Side-chain edits to a nanobody against a Duganella RelE/ParE family toxin

The target, a type II toxin-antitoxin system RelE/ParE family toxin from Duganella (possibly one domain of it): MSNPSGTSAKCTIRWSSPAEAAMRKTLDHIFLQDPFAAAMVKKRLTAALDVISLQPNIGTPARTKSPRRFPIPKTGHVIEYRFAGNQVVITRWARHAQVRKL

The starting nanobody (VHH): QVQLQESGGGLVQAGGSLRLSCAASGSTDLIMIMGWYRQAPGKEREFVAGIRWLGDTKYADSVKGRFTISRDNDTVYLQMNSLKPEDTAVYYCAALGADENRRSSRYRYWGQGTQVTVSS

Structure prediction before any mutation:
């Protein structure tokens, strides 16, 4: 079943510096108060990034097709990202209720 | 539960290099930080290096510039260069994360240790 010549492309995930810093602050804060919740956010973020890396079109596009939004299940947070070619860049980490308005 | 298995210790001449590895298994989703401690005979266990799952690193002053910690998934490495006789110790892998049995508590898991001996 496995084929070493397979063409399935897994996009590279990168974080903008502001998005990474915001995510780190959130997880550090949660870890100090509720370590199990921090571990669960980590698990769900990792799963979301895996999905996006395989299906970069899955997030909900803005009116200009970018950035795309992907709410991370059960965490109260959303990531915004853009992709081109084989690269995904996470551009924002935010609480779900902080959706931008046009 | 989390289990930690170290490898890569041994005997090396001063100025030499070694690379330690630590593989985590079990409930690794609970781990937020992995790192290394060491204990020389007759001394207390001391921090050497740590890495958060996000990639941030921290080092004891005594090893900065000589040791490099890195991570690949649930495996953590310690590259030890320019080794000195005072680096001789048992090196322990450690993981800090949520306690599986007490959700509000942090818990530190330990490996069994690997001996590093630096001869002059």
């Amino acid at each position: 079943m496995s084929n070493p010549s397979g063409t399935s492309a897994k996009c590279t995930i990168r974080w903008s510096s502001p998005a990474e810093a915001a995510m780190r602050k959130t997880l550090d804060h949660i870890f100090l108060q509720d370590p199990f919740a921090a571990a669960m956010v980590k698990k769900r973020l990792t799963a979301a990034l895996d999905v996006i890396s395989l299906q970069p079109n899955i997030g909900t596009p803005a009116r200009t097709k970018s950035p795309r939004r992907f709410p991370i299940p059960k965490t109260g947070h959303v990531i915004e990202y853009r992709f081109a070619g084989n690269q995904v860049v996470i551009t924002r980490w935010a609480r779900h209720a902080q959706v931008r308005k046009l | 539960q989390v289990q930690l298995q170290e490898s890569g210790g041994g005997l090396v001449q001063a100025g030499g290099s070694l690379r330690l590895s630590c593989a985590a298994s079990g409930s690794t989703d609970l781990i937020m930080i992995m790192g290394w401690y060491r204990q020389a005979p007759g001394k207390e266990r001391e921090f050497v290096a740590g890495i958060r799952w996000l990639g941030d690193t921290k080092y004891a002053d005594s090893v900065k510039g000589r040791f490099t910690i890195s991570r690949d998934n649930d495996t953590v490495y310690l590259q030890m260069n320019s080794l000195k006789p005072e680096d001789t110790a048992v090196y322990y892998c450690a993981a800090l994360g949520a306690d599986e049995n007490r959700r509000s508590s942090r818990y530190r898991y330990w490996g069994q240790g690997t001996q590093v001996t630096v001869s002059s």

Residues are numbered sequentially along each chain, with no antibody numbering scheme. Every structure and every effect on binding described here is a computed prediction, not a measurement.

The site is a helical stretch of the target, running roughly from M23 to L45, that mixes hydrophobic and charged side chains. In the starting model, the binder's CDR1 lies against target F31, F36, A38, K42 and K43. CDR2 meets target M23, R24, L27, D28, K42 and L45, with salt bridges from binder R52 to target D28 and from binder D56 to target R24. CDR3 covers target F31, L32, P35 and F36. Each step edits the working design, meaning the best one so far, and is compared with it. Edits always refer to the binder.

1. W53D/S105W makes the modelled interface deteriorate sharply. In the working design, W53 in CDR2 rests against target L27, K42 and L45, while S105 in CDR3 only grazes target P35. The variant has no reliable pose. Replacing a large ring with a short, charged side chain on a mostly hydrophobic surface is a plausible cause, but the new bulk at 105 could also be responsible. Neither edit is kept.

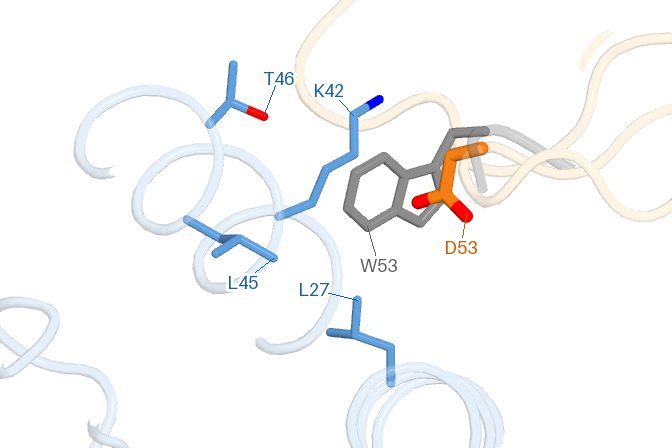
W53D laid onto the earlier design's pose near target L27, K42, L45 and T46, with the old side chain in gray, the new one in orange and target residues in blue. Here and below, any dashes link polar atoms that lie close in one sampled model; the description keeps to bonds found in a majority of the models.

2. With D29S/L96I, the modelled interface deteriorates. D29 in CDR1 forms a salt bridge with target K43, and L96 in CDR3 lies against target F31. Serine gives up the charge with little surface to offer in return, and isoleucine moves a branch next to the loop's backbone. Either might matter, and the variant's pose is too uncertain to tell them apart. The pair is dropped.

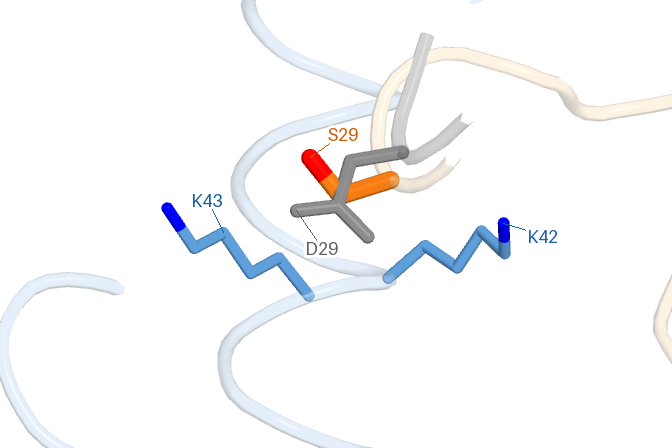
D29S beside target K42 and K43.

3. G97D brings a large deterioration of the modelled interface. G97 in CDR3 makes only glancing contact with target F31, and with aspartate there the binder finds no dependable pose. Glycine fits tight spaces and allows backbone angles that other residues resist, so the loop may need one of those properties. G97 stays.

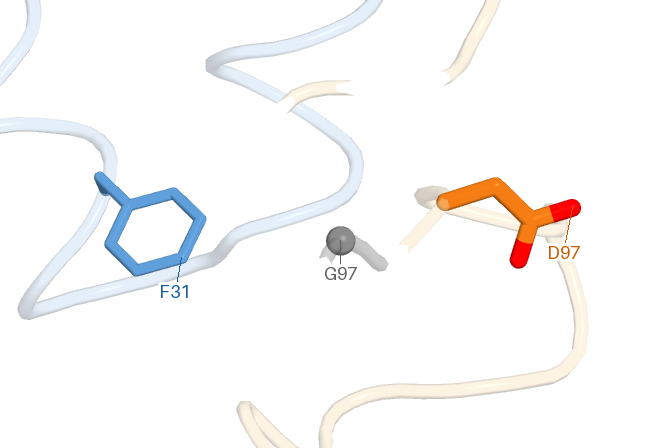
G97D near target F31.

4. S104G leaves the modelled interface essentially unchanged. Serine and glycine at this CDR3 position both just brush target P35, which suggests that the hydroxyl contributes little. The working design keeps S104.

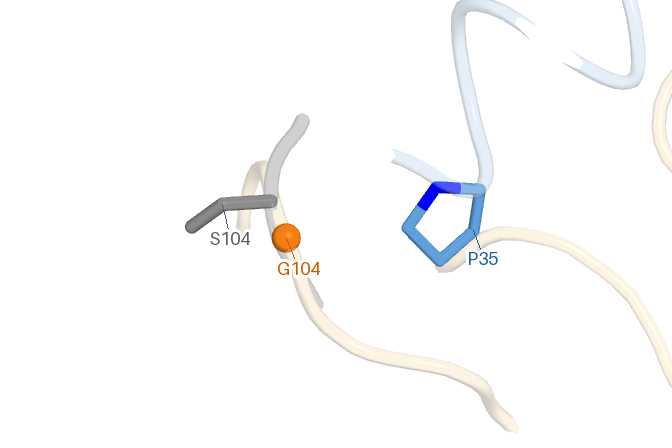
S104G next to target P35.

5. After D29W, the modelled interface improves. The salt bridge to target K43 goes, but the tryptophan spreads across target F36, A39, M40 and K43, and there is a backbone hydrogen bond with target K42. Lysine has a long hydrocarbon stem beneath its charge, so a ring can lie against it too. Covering this surface appears to be worth more than an exposed ion pair. W29 enters the working design.

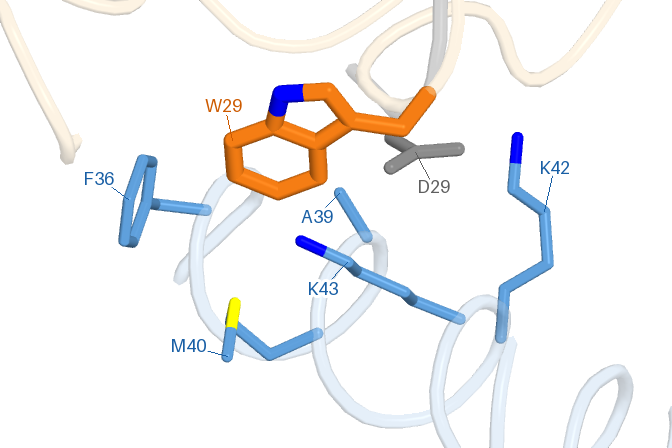
D29W among target F36, A39, M40, K42 and K43.

6. L54G makes no real difference to the modelled interface. The CDR2 leucine touches target M23, whereas the glycine has a backbone hydrogen bond to target R24 instead. One modest interaction may simply be replacing another. L54 remains.

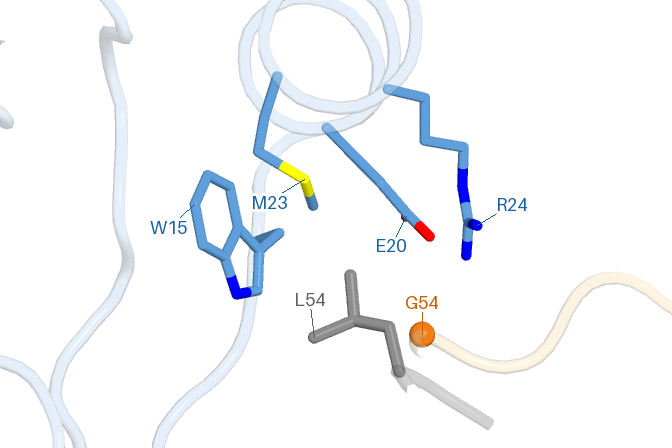
L54G with target W15, E20, M23 and R24.

7. With R106F, the modelled interface holds about level. R106 in CDR3 lies on target F31 and P35 and hydrogen-bonds to the backbone of that phenylalanine. F106 cannot make the bond, though it extends the packing to target L32. Nearby, binder R103 loses its backbone-to-backbone hydrogen bond with target F36. The extra hydrophobic contact seems to offset the polar losses and no more, so R106 is retained.

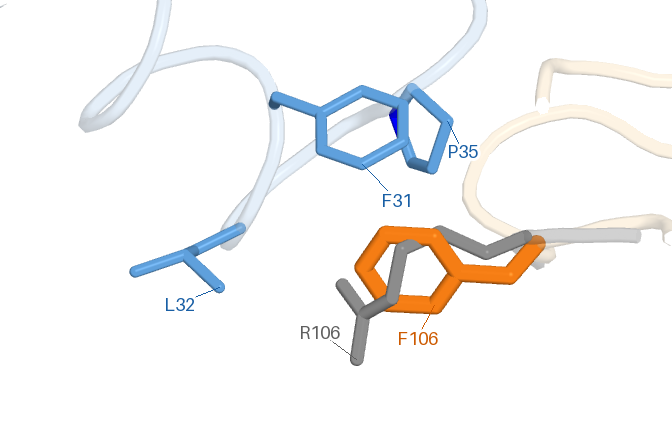
R106F against target F31, L32 and P35.

8. The modelled interface deteriorates severely with L30M/G97N. Beforehand, L30 in CDR1 leans on target F36 and G97 skims target F31; afterwards, no pose can be trusted. Leucine to methionine is usually a mild swap, and step 3 makes the loss of glycine the likelier cause, although this pair cannot establish that. Both edits are discarded.

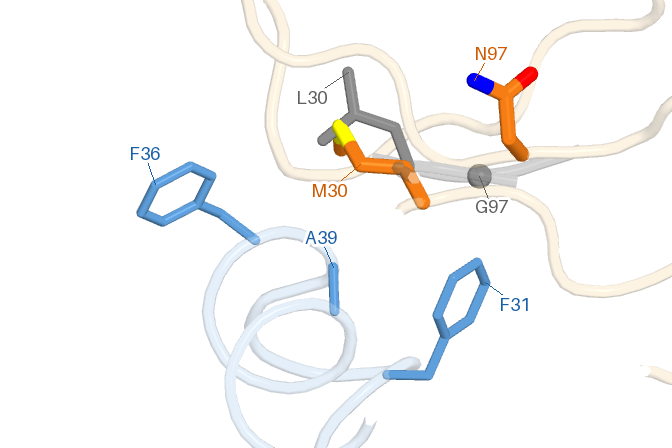
L30M/G97N near target F31, F36 and A39.

9. L54F improves the modelled interface. Where leucine reaches only target M23, phenylalanine also reaches target L27 and L45. The gain probably comes from covering more of this hydrophobic patch, a useful addition at a position that can also manage without a side chain. F54 is carried forward.

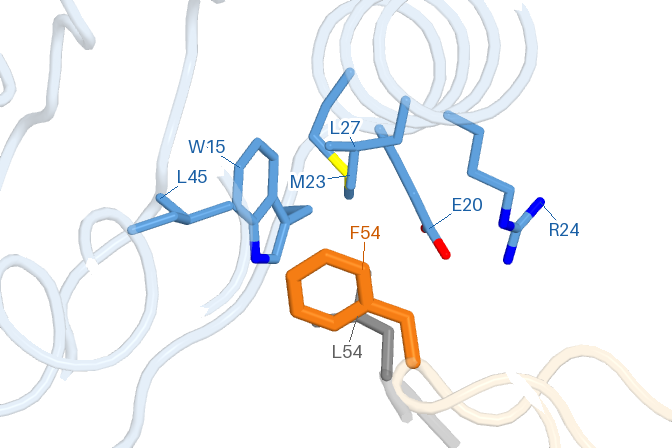
L54F with target W15, E20, M23, R24, L27 and L45.

10. L30V has little effect on the modelled interface. The shorter valine gives up leucine's contact with target F36 and only just reaches target A39. That contact therefore looks dispensable, perhaps because binder W29 also covers target F36 in the working design. L30 is left in place.

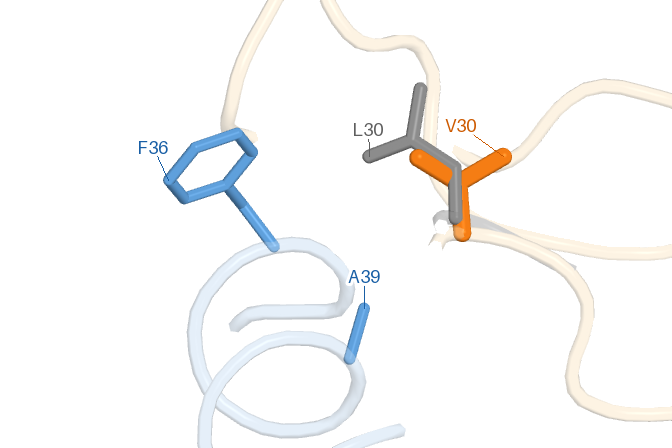
L30V near target F36 and A39.

11. M32F/R103H yields an improved modelled interface. F32 in CDR1 meets the same target residues as the methionine: F31, A38, A39 and K42. H103 in CDR3 preserves both the arginine's packing on target F36 and its backbone-to-backbone hydrogen bond there. Elsewhere, binder W53 picks up target M23, and binder D56 stops packing against target R24. A rigid ring may fill the space at 32 better than a flexible chain, but the contacts change too little to explain the gain or assign it to one edit. Both join the working design.

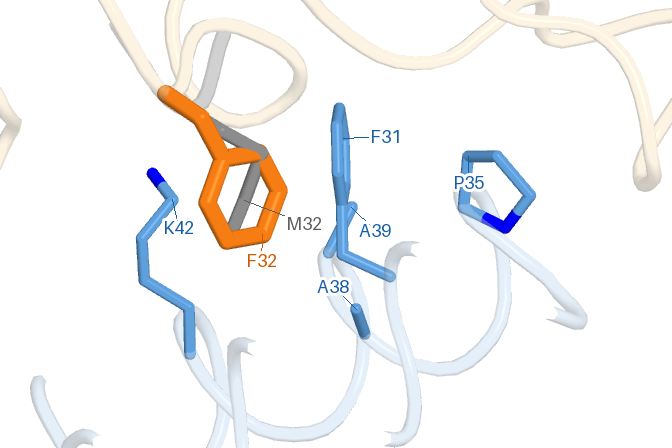
M32F among target F31, P35, A38, A39 and K42.

12. N101P causes the modelled interface to deteriorate markedly. Neither residue at this CDR3 position has a lasting contact with the target, yet binder H103 loses both its packing and its backbone hydrogen bond with target F36. Proline restricts the backbone and has no amide hydrogen, so it probably reshapes the loop and displaces the residues that do make contact. N101 stays.

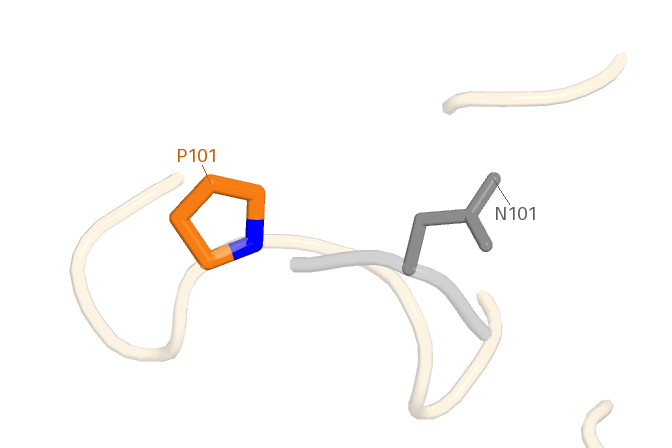
N101P, with the old binder laid onto the new pose and no target residue close enough to be drawn.

13. Under G97L/S105I, the modelled interface deteriorates heavily. L97 loses even the glycine's faint contact with target F31, while I105 packs against that ring, where serine only grazed target P35. In CDR2, W53 gains target L45 and F54 gains target L27. In CDR3, however, H103 comes off target F36 entirely and R106 no longer packs on target F31. This looks like a rearranged CDR3 whose losses outweigh the new contacts. Replacing G97 is again a suspect, though I105 may contribute, and neither edit is adopted.

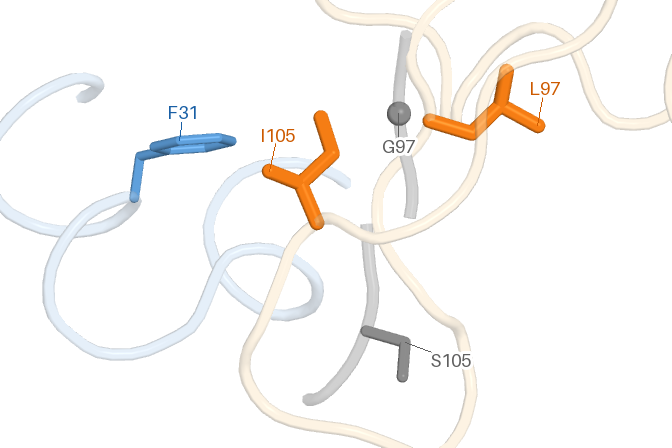
G97L/S105I near target F31, with the old binder laid onto the new pose.

14. With F54V/L96Y, the modelled interface improves. By now F54 rests on target R24 rather than the patch it covered in step 9, and valine touches both target R24 and D28. Y96 sits against target F31, which L96 now hardly reaches. The surroundings shift as well. Binder T28 takes over from W29 in making a backbone hydrogen bond to target K42, W29 packs on that lysine, and binder W53 gains a backbone hydrogen bond to target R24. Binder L30 leaves target F36, and the salt bridge from binder D56 to target R24 breaks. Ring-to-ring packing at 96 and a more compact residue at 54 could each help the binder settle, but their effects are not separated. Both are kept.

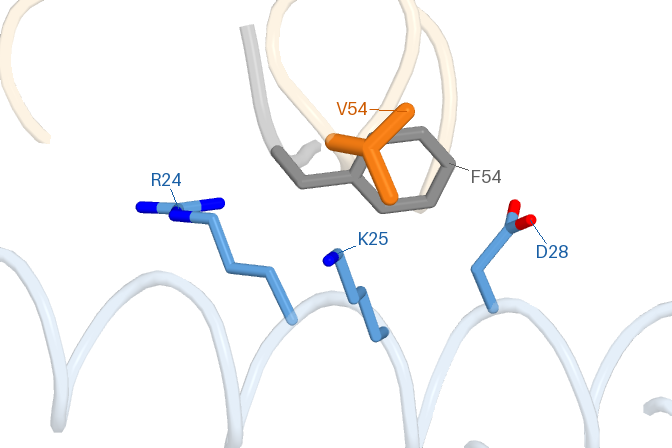
F54V beside target R24, K25 and D28, with the old binder laid onto the new pose.

15. W29L leads to a steep deterioration of the modelled interface. The tryptophan now lies across target A39, K42 and K43, and the leucine variant has no convincing pose. Hydrophobicity alone seems insufficient here; the broad, flat face of a ring probably spans the lysine stems in a way leucine cannot. W29 is retained.

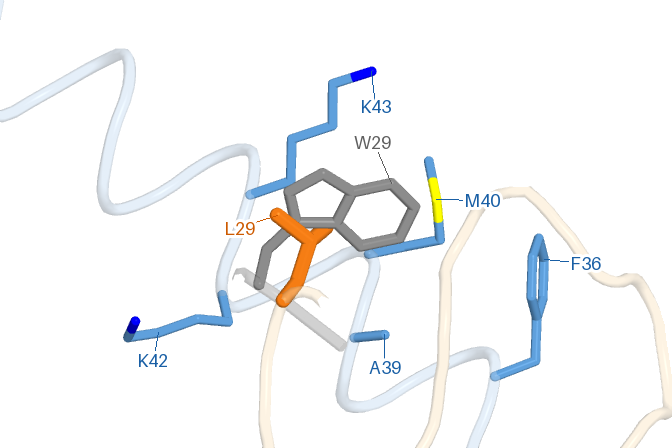
W29L with target F36, A39, M40, K42 and K43.

16. On G97A, the modelled interface deteriorates greatly. Alanine makes no stable contact with the target, where glycine brushes target F31. Binder H103 regains a backbone hydrogen bond with target F36 that the working design has lost. However, binder T28 loses its hydrogen bond to target K42, W29 comes off that lysine, and W53 loses its hydrogen bond to the backbone of target R24. A single methyl group thus disturbs both of the other CDRs, which suggests that the glycine governs how the whole binder sits. G97 remains.

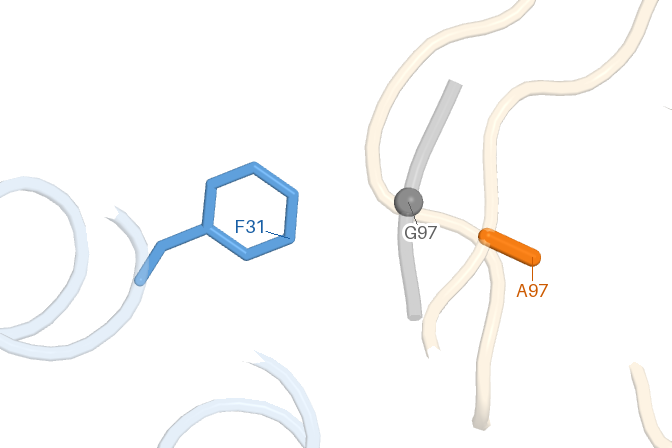
G97A near target F31.

17. W29Y/R106L leaves the modelled interface much as it is. Tyrosine keeps the tryptophan's contacts with target A39, K42 and K43 and adds target M40. Leucine keeps the arginine's packing on target F31 and P35 but cannot hydrogen-bond to the backbone of target F31 and L32. This fits a preference for a ring at 29 and a tolerant position 106, though opposing effects could be cancelling. The working design is unchanged.

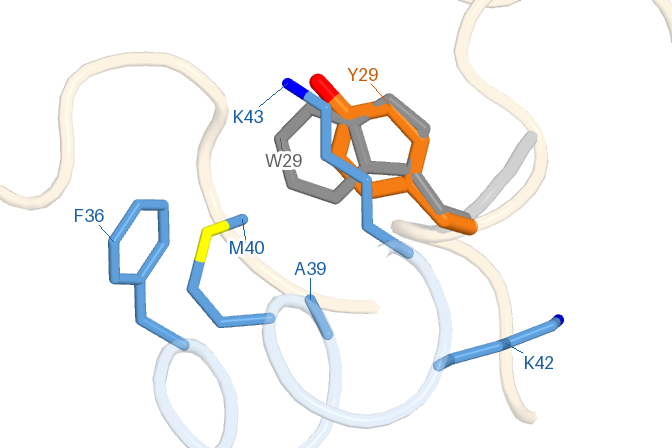
W29Y with target F36, A39, M40, K42 and K43.

The best design overall comes from step 14 and differs from the start by D29W/M32F/L54V/L96Y/R103H. Its modelled interface is greatly improved over the starting one and is predicted with confidence.

Its sequence: QVQLQESGGGLVQAGGSLRLSCAASGSTWLIFIMGWYRQAPGKEREFVAGIRWVGDTKYADSVKGRFTISRDNDTVYLQMNSLKPEDTAVYYCAAYGADENRHSSRYRYWGQGTQVTVSS

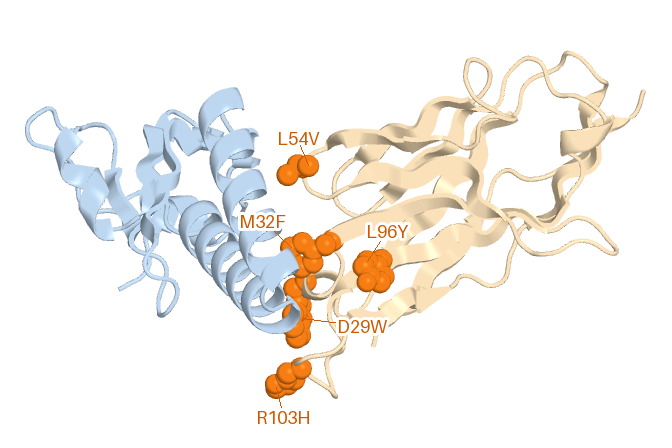
The whole final complex, with the target in pale blue, the binder in pale orange and the side chains that differ from the start as orange spheres.

For this target, the predictions favor aromatic side chains laid over the helical surface, including the stems of its lysines. The clearest case is binder position 29, over target A39, K42 and K43, where tryptophan is favored and tyrosine appears acceptable. Binder F32 covers target L27, F31, A38, A39 and K42, and binder Y96 also meets target F31, though each arrived with a second edit. Binder W53 spans target M23, R24, L27, D28 and K42 and looks worth preserving, even though it is never changed alone.

The supporting polar contacts are backbone hydrogen bonds from binder T28 and I31 to target K42, hydrogen bonds between binder W53 and target R24, and the salt bridge from binder R52 to target D28. In CDR3, A98 rests on target P35, H103 on target F36, and R106 on target F31 and P35, where a hydrophobic residue does about as well. Binder positions 30 and 104 tolerate smaller residues, and 54 accepts several sizes, with its contacts depending on its neighbors. Framework R71 sits near the like charge of target R24, a possible weakness that no step tests.

The predictions argue against replacing binder G97, even with alanine, against proline at 101, and against trading the ring at 29 for leucine. Residues that hardly touch this target can still be needed, probably to hold CDR3 in shape.